Scientist: The target is a bacterial CBS domain-containing protein: MTRSVRSLLRRPVVAVESTATLADADAALRSDGLEAVAVVRDGRLVGLVTADDLVAARPSAATTLSIGEINGALATIPIQSIMRRDIATIAPDTPIAEAARLLRDGSGPLAVLEGGDLVGLVGTADLLPELEQPEPF

The starting minibinder has 77 residues: MSIREVRIEPRPDPDDPSGRRYRYLYRPIVKGLPPDFTHPSAVRRPDGTVEGEADSREAYREFREELRRLAEERRRQ

Backbone model:
Amino acid sequence: MTRSVRSLLRRPVVAVESTATLADADAALRSDGLEAVAVVRDGRLVGLVTADDLVAARPSAATTLSIGEINGALATIPIQSIMRRDIATIAPDTPIAEAARLLRDGSGPLAVLEGGDLVGLVGTADLLPELEQPEPF
Amino acid sequence: MSIREVRIEPRPDPDDPSGRRYRYLYRPIVKGLPPDFTHPSAVRRPDGTVEGEADSREAYREFREELRRLAEERRRQ
């Protein structure tokens, strides 16, 4: 009996529309403490942005910009200019062990598609509680 | 007026007796709507944003099209 990724899909997927800006993605990541957000067009997956991608895209720490000036700059940058378009995808029936292998190989975060619909994102944080805290009795 | 984020929630499909299939509920978060904006599938949050609800990807697309029409109407001043 093999546990599948479907057992991990208990939380809503948080996405931004393809017309969004870096500020929109930053707000979504910060509000829920996410490591990544999906980019969608009318609900279909077209891209992915990680928190690290946003850090790389922000003005340098050497700048003297205020928080408001930084946020203003982020609001001018289209998400499509920085989003990853090569996205590793898996199915809800994919075994958790296979998803873990893909993440160890650096393929993550993984988008979960069911019938072409985005239904989840799986990153290493999603697997750590099960790997660090499996308590067989 | 724009959709900033959308949350896609899995819900068990009530039409599937096996209980293995899911429906997906779309909850867009919209900023910049007029104060008098209302929609049967939307709720205004305390921070002034509006949260919509669509029970399919097609319904979500229709909601987005309605917002687009509203934005175009405002630009015609």

What does the site look like?

Colleague: Every structure and outcome here is computed, and none is measured. The binder's first strand pairs with the target's backbone at V13 and A15. Its helix faces target E17, D42, G43, R44 and D117, while a binder loop reaches target R6, E114 and V119.

Scientist: Would swapping the binder's Y24R, R57K, Y60F and R64A leave predicted binding unaffected?

Colleague: No, it drops sharply, and no reliable pose emerges. F60 lacks the hydroxyl that bonds Y60 to target E17, and A64 cannot replace R64's salt bridges to target E17 and D42. Y24's hydrogen bond to target E114 and R57's bridge to target D117 are also at stake, so blame is unclear.

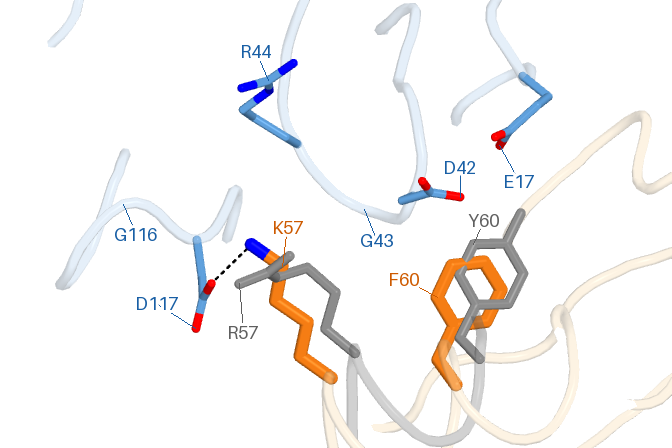
R57K and Y60F near target E17, D42 and D117, with old side chains gray, new ones orange and target residues blue. In every panel, a dashed line is a polar contact in that particular model; the text counts only contacts that most of the models share.

Scientist: How do Y60F and R64L affect modelled recognition?

Colleague: It suffers badly, again without a convincing pose. Both swaps put nonpolar groups beside target E17 and D42, probably leaving those carboxylates short of partners.

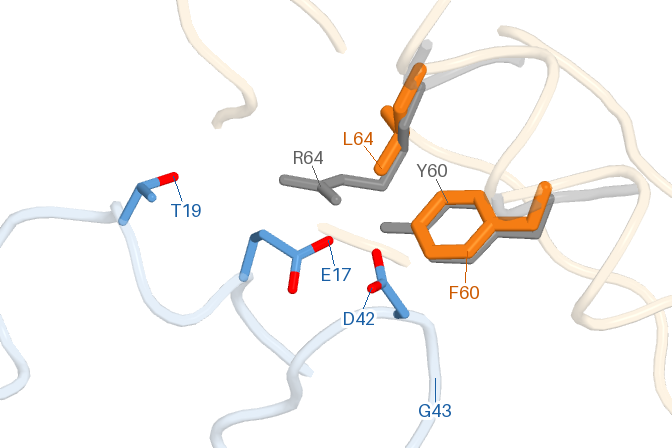
Y60F and R64L near target E17, T19, D42 and G43.

Scientist: Is E5D, P35D, G52A and A54L predicted to be better, worse or a tie?

Colleague: Better, so this mutant becomes the working design. E5 rested on target V14, whereas the shorter D5 grazes target A15, V16 and A28. The other swapped positions make no lasting contact. Binder I8 gains target V13 and R4 loses target D24, but the contacts don't clearly explain the improvement.

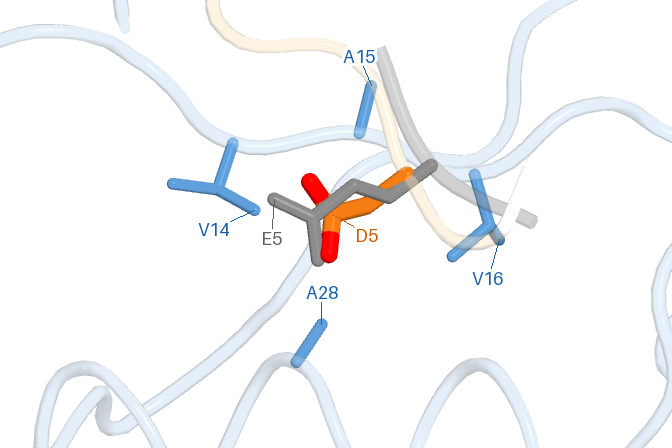
E5D near target V14, A15, V16 and A28.

Scientist: Is predicted binding gained or reduced with Y22D and R64K?

Colleague: Neither, it's about level, and the working design stays. D22 trades packing against target R6 for a salt bridge with it. K64 keeps arginine's bridges to target E17 and D42, suggesting that either positive side chain can serve.

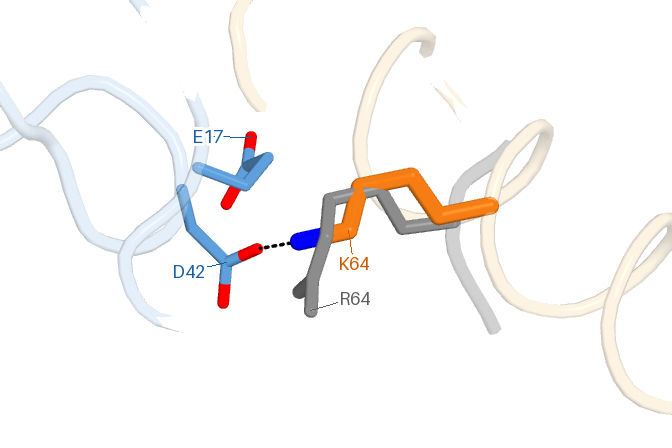
R64K beside target E17 and D42.

Scientist: Do Y24P and E66R tighten or loosen the modelled complex?

Colleague: They tighten it greatly, and both are carried forward. Y24 lay against target V119, and P24 adds target D117. Binder P10 gains target R11 and V119, and R20 hydrogen-bonds through backbone to target R6, though I8 and E9 lose some packing. Proline's rigidity may settle the loop, but position 66, despite making no steady contact, could contribute.

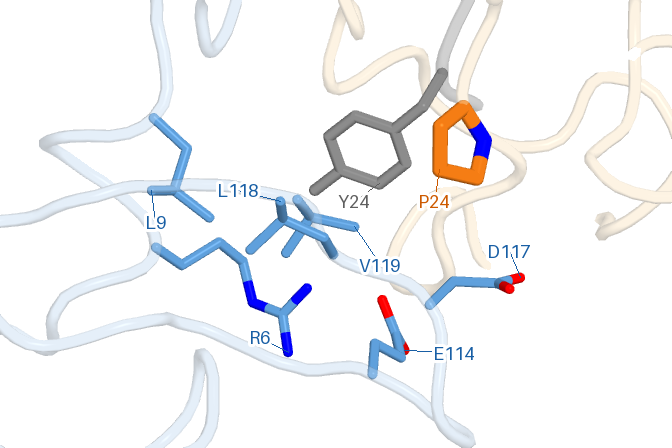
Y24P near target D117, L118 and V119.

Scientist: Do V6M, E9N, R20Y and R57L impair predicted binding?

Colleague: Yes, severely, leaving no trustworthy pose. V6 pairs with and packs against target A15, where methionine may fit poorly, and leucine cannot replace R57's bridge to target D117. E9 only brushed target P12, and R20 bonded to target R6. No single swap can be blamed.

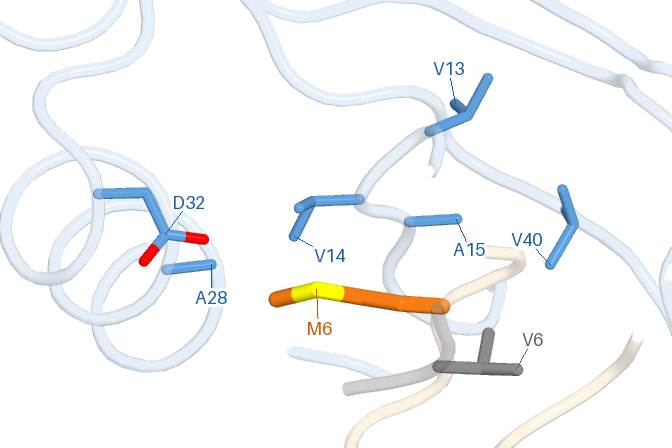
V6M laid onto the earlier pose, near target V13, V14 and A15.

Scientist: Would R7K and P24T leave predicted binding unaffected?

Colleague: No, it drops. K7 still lies on target V14 but loses the salt bridge to target D32, perhaps for lack of reach. T24 hydrogen-bonds to target D117 but gives up target V119, and binder P10 and R20 lose contacts too.

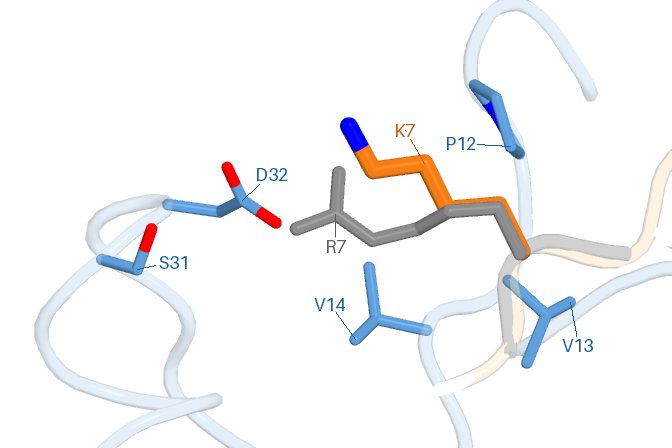
R7K near target V14, S31 and D32.

Scientist: What do I8R and Y60A do to modelled recognition?

Colleague: It suffers heavily, with no dependable pose. I8 pairs with target V13 and sits against target L118, a hydrophobic spot that probably suits arginine poorly. Alanine removes the Y60 ring that covered target E17, D42 and G43.

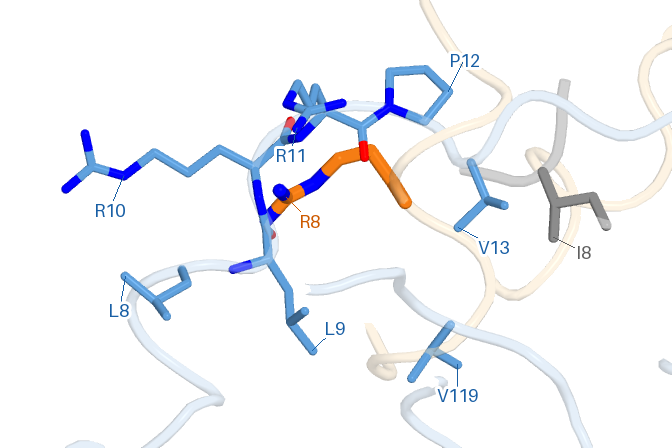
I8R laid onto the earlier pose, near target L9, P12, V13 and V119.

Scientist: How would you tag the prediction for Y60S and R68L: better, worse or a tie?

Colleague: Far worse, and the pose is uncertain. Serine keeps a hydroxyl but probably cannot reach target E17 as Y60 does. Leucine cannot form R68's salt bridge to target D42.

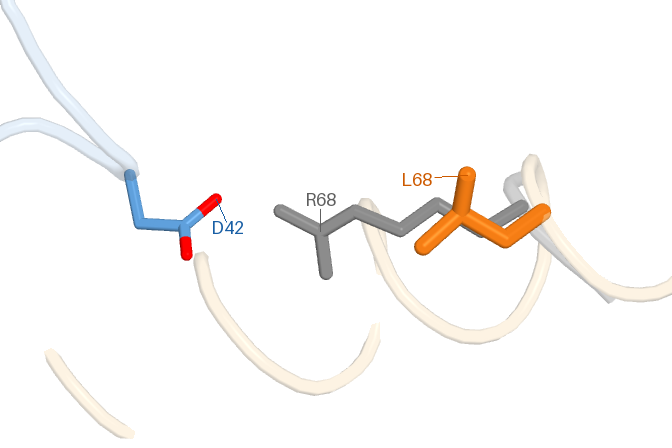
R68L laid onto the earlier pose, beside target D42.

Scientist: Is computed binding gained or reduced with Y22K and R57Y?

Colleague: Reduced. In the working design, Y22 now spreads over target R6, L9, P92, E114 and V119. K22 retains only the V119 contact and the backbone bond to E114. Y57 lies against target D42 and R44 but forfeits the bridge to target D117. Either loss could matter.

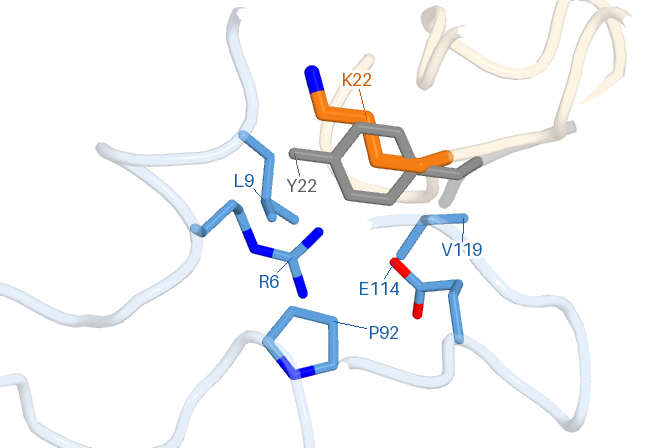
Y22K near target R6, L9, P92, E114 and V119.

Scientist: Do Y26L and R61N tighten or loosen the modelled complex?

Colleague: They loosen it. Y26 skimmed target G43 and D117, while L26 has no steady contact. N61 keeps R61's packing on target D42 and adds a bond to its backbone. However, binder V6, P10 and Y22 each lose packing, hinting at a wider shift.

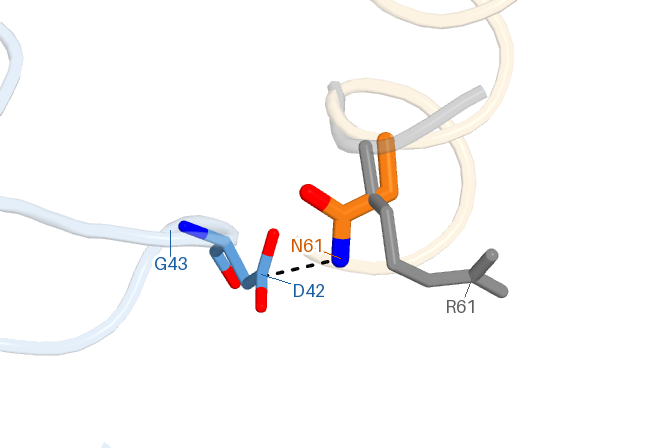
R61N beside target D42 and G43.

Scientist: Do P10I and R57E impair predicted binding?

Colleague: Yes, greatly, and no credible pose remains. P10 nestled against target L9, R11 and V119, and isoleucine changes both its shape and its backbone constraint. Glutamate at 57 could repel target D117, formerly arginine's partner.

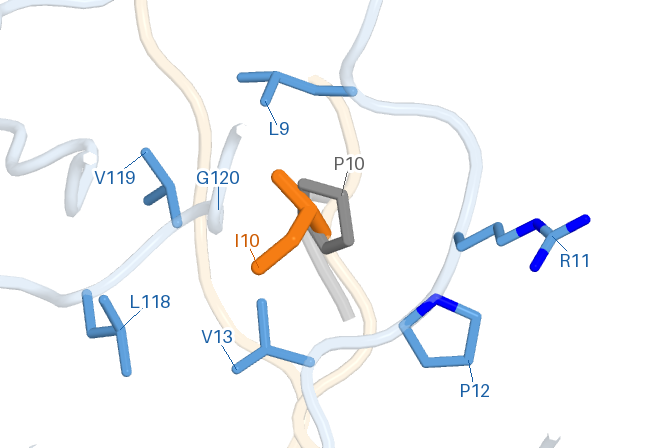
P10I near target L9, R11 and V119.

Scientist: Would V6E and R20Y leave predicted binding unaffected?

Colleague: No, it falls steeply, without a reliable pose. Glutamate puts a charge where V6 packed on target A15, which may disturb strand pairing. Tyrosine might disrupt R20's bond to target R6. The earlier V6 mutant also carried R20Y, so the two positions can't be separated.

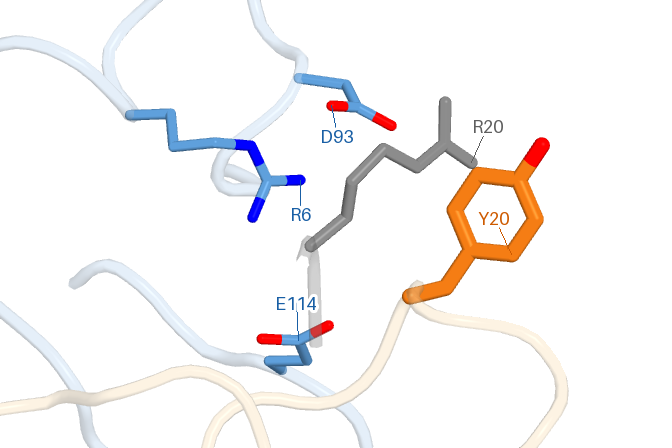
R20Y laid onto the earlier pose, near target R6, D93 and E114.

Scientist: How does modelled recognition respond to R7E, R20A, R61T and R68H?

Colleague: It suffers. E7 leaves target V14 and D32 for P12, and H68 loses the bridge to target D42, so lost charge pairing is a plausible cause. A20 keeps the backbone bond to target R6, and T61 bonds to target D42's backbone. Binder Y22 also sheds some packing.

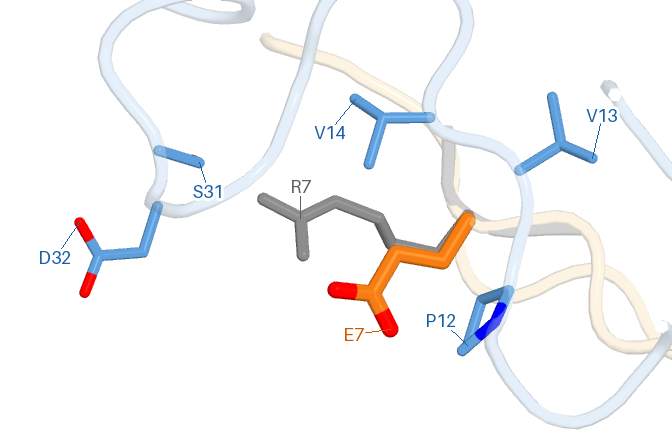
R7E near target P12, V14 and D32.

Scientist: Is P10T, R20Q, R21P and Y22W predicted to be better, worse or a tie?

Colleague: Much worse. T10 bonds to target V119's backbone but loses target L9 and R11. Q20 releases target R6, and P21 loses a faint touch on target E114. The bulkier W22 keeps only target R6 and L9. Binder I8 and P24 lose packing too, suggesting that this region fits as a unit.

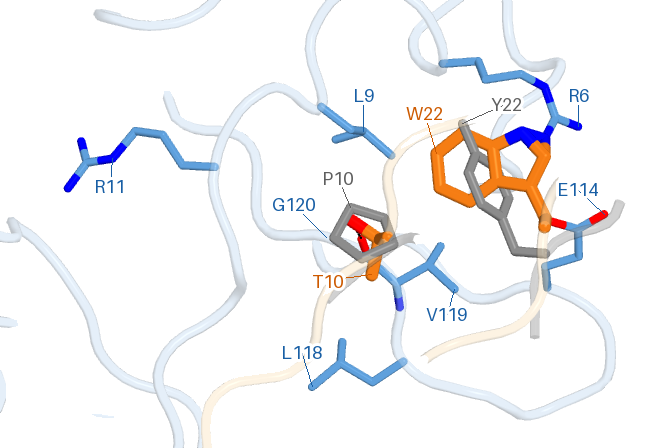
Y22W and P10T near target R6, L9, R11, E114 and V119.

Scientist: Is predicted binding gained or reduced with R57E and R64Q?

Colleague: Reduced. E57 bridges to target R44, which arginine sat uncomfortably near, but now faces the like charge of target D117. Neutral Q64 hydrogen-bonds to target D42 in place of salt bridges to it and E17. The new pairing apparently doesn't cover the losses.

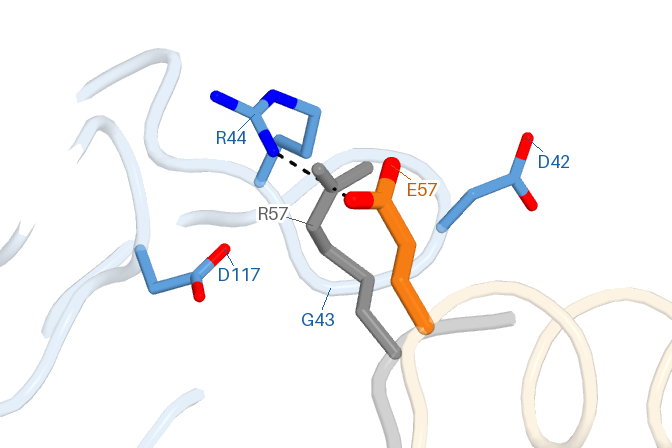
R57E near target D42, G43, R44 and D117.

Scientist: Which design comes out best overall?

Colleague: The working design with E5D, Y24P, P35D, G52A, A54L and E66R. It is predicted to bind far better than the start, with a confidently modelled interface: MSIRDVRIEPRPDPDDPSGRRYRPLYRPIVKGLPDDFTHPSAVRRPDGTVEAELDSREAYREFRERLRRLAEERRRQ

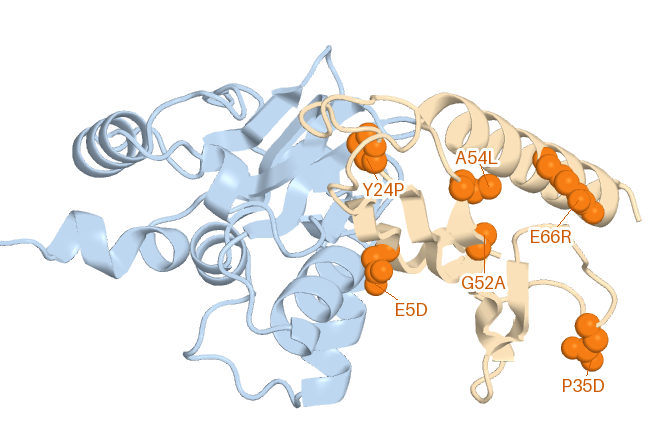
The final complex, target pale blue and binder pale orange, with side chains that differ from the start as orange spheres.

Scientist: So what does this target want from a binder?

Colleague: Swaps always came in groups, so individual preferences are inferences. The predictions favor a strand paired with target A15 and V13, carrying hydrophobic V6 and I8, with R7 reaching target D32. They favor binder P10, Y22 and P24 packed around target V119. On the helix, they favor tyrosine at 60, bonded to target E17, and positive side chains facing the target's acids: R57 for D117, arginine or lysine at 64 for E17 and D42, and R68 for D42. They argue against charges at binder 6 and 8, stripping the helix of its polar partners for those acids, and trading broad loop packing for an isolated hydrogen bond.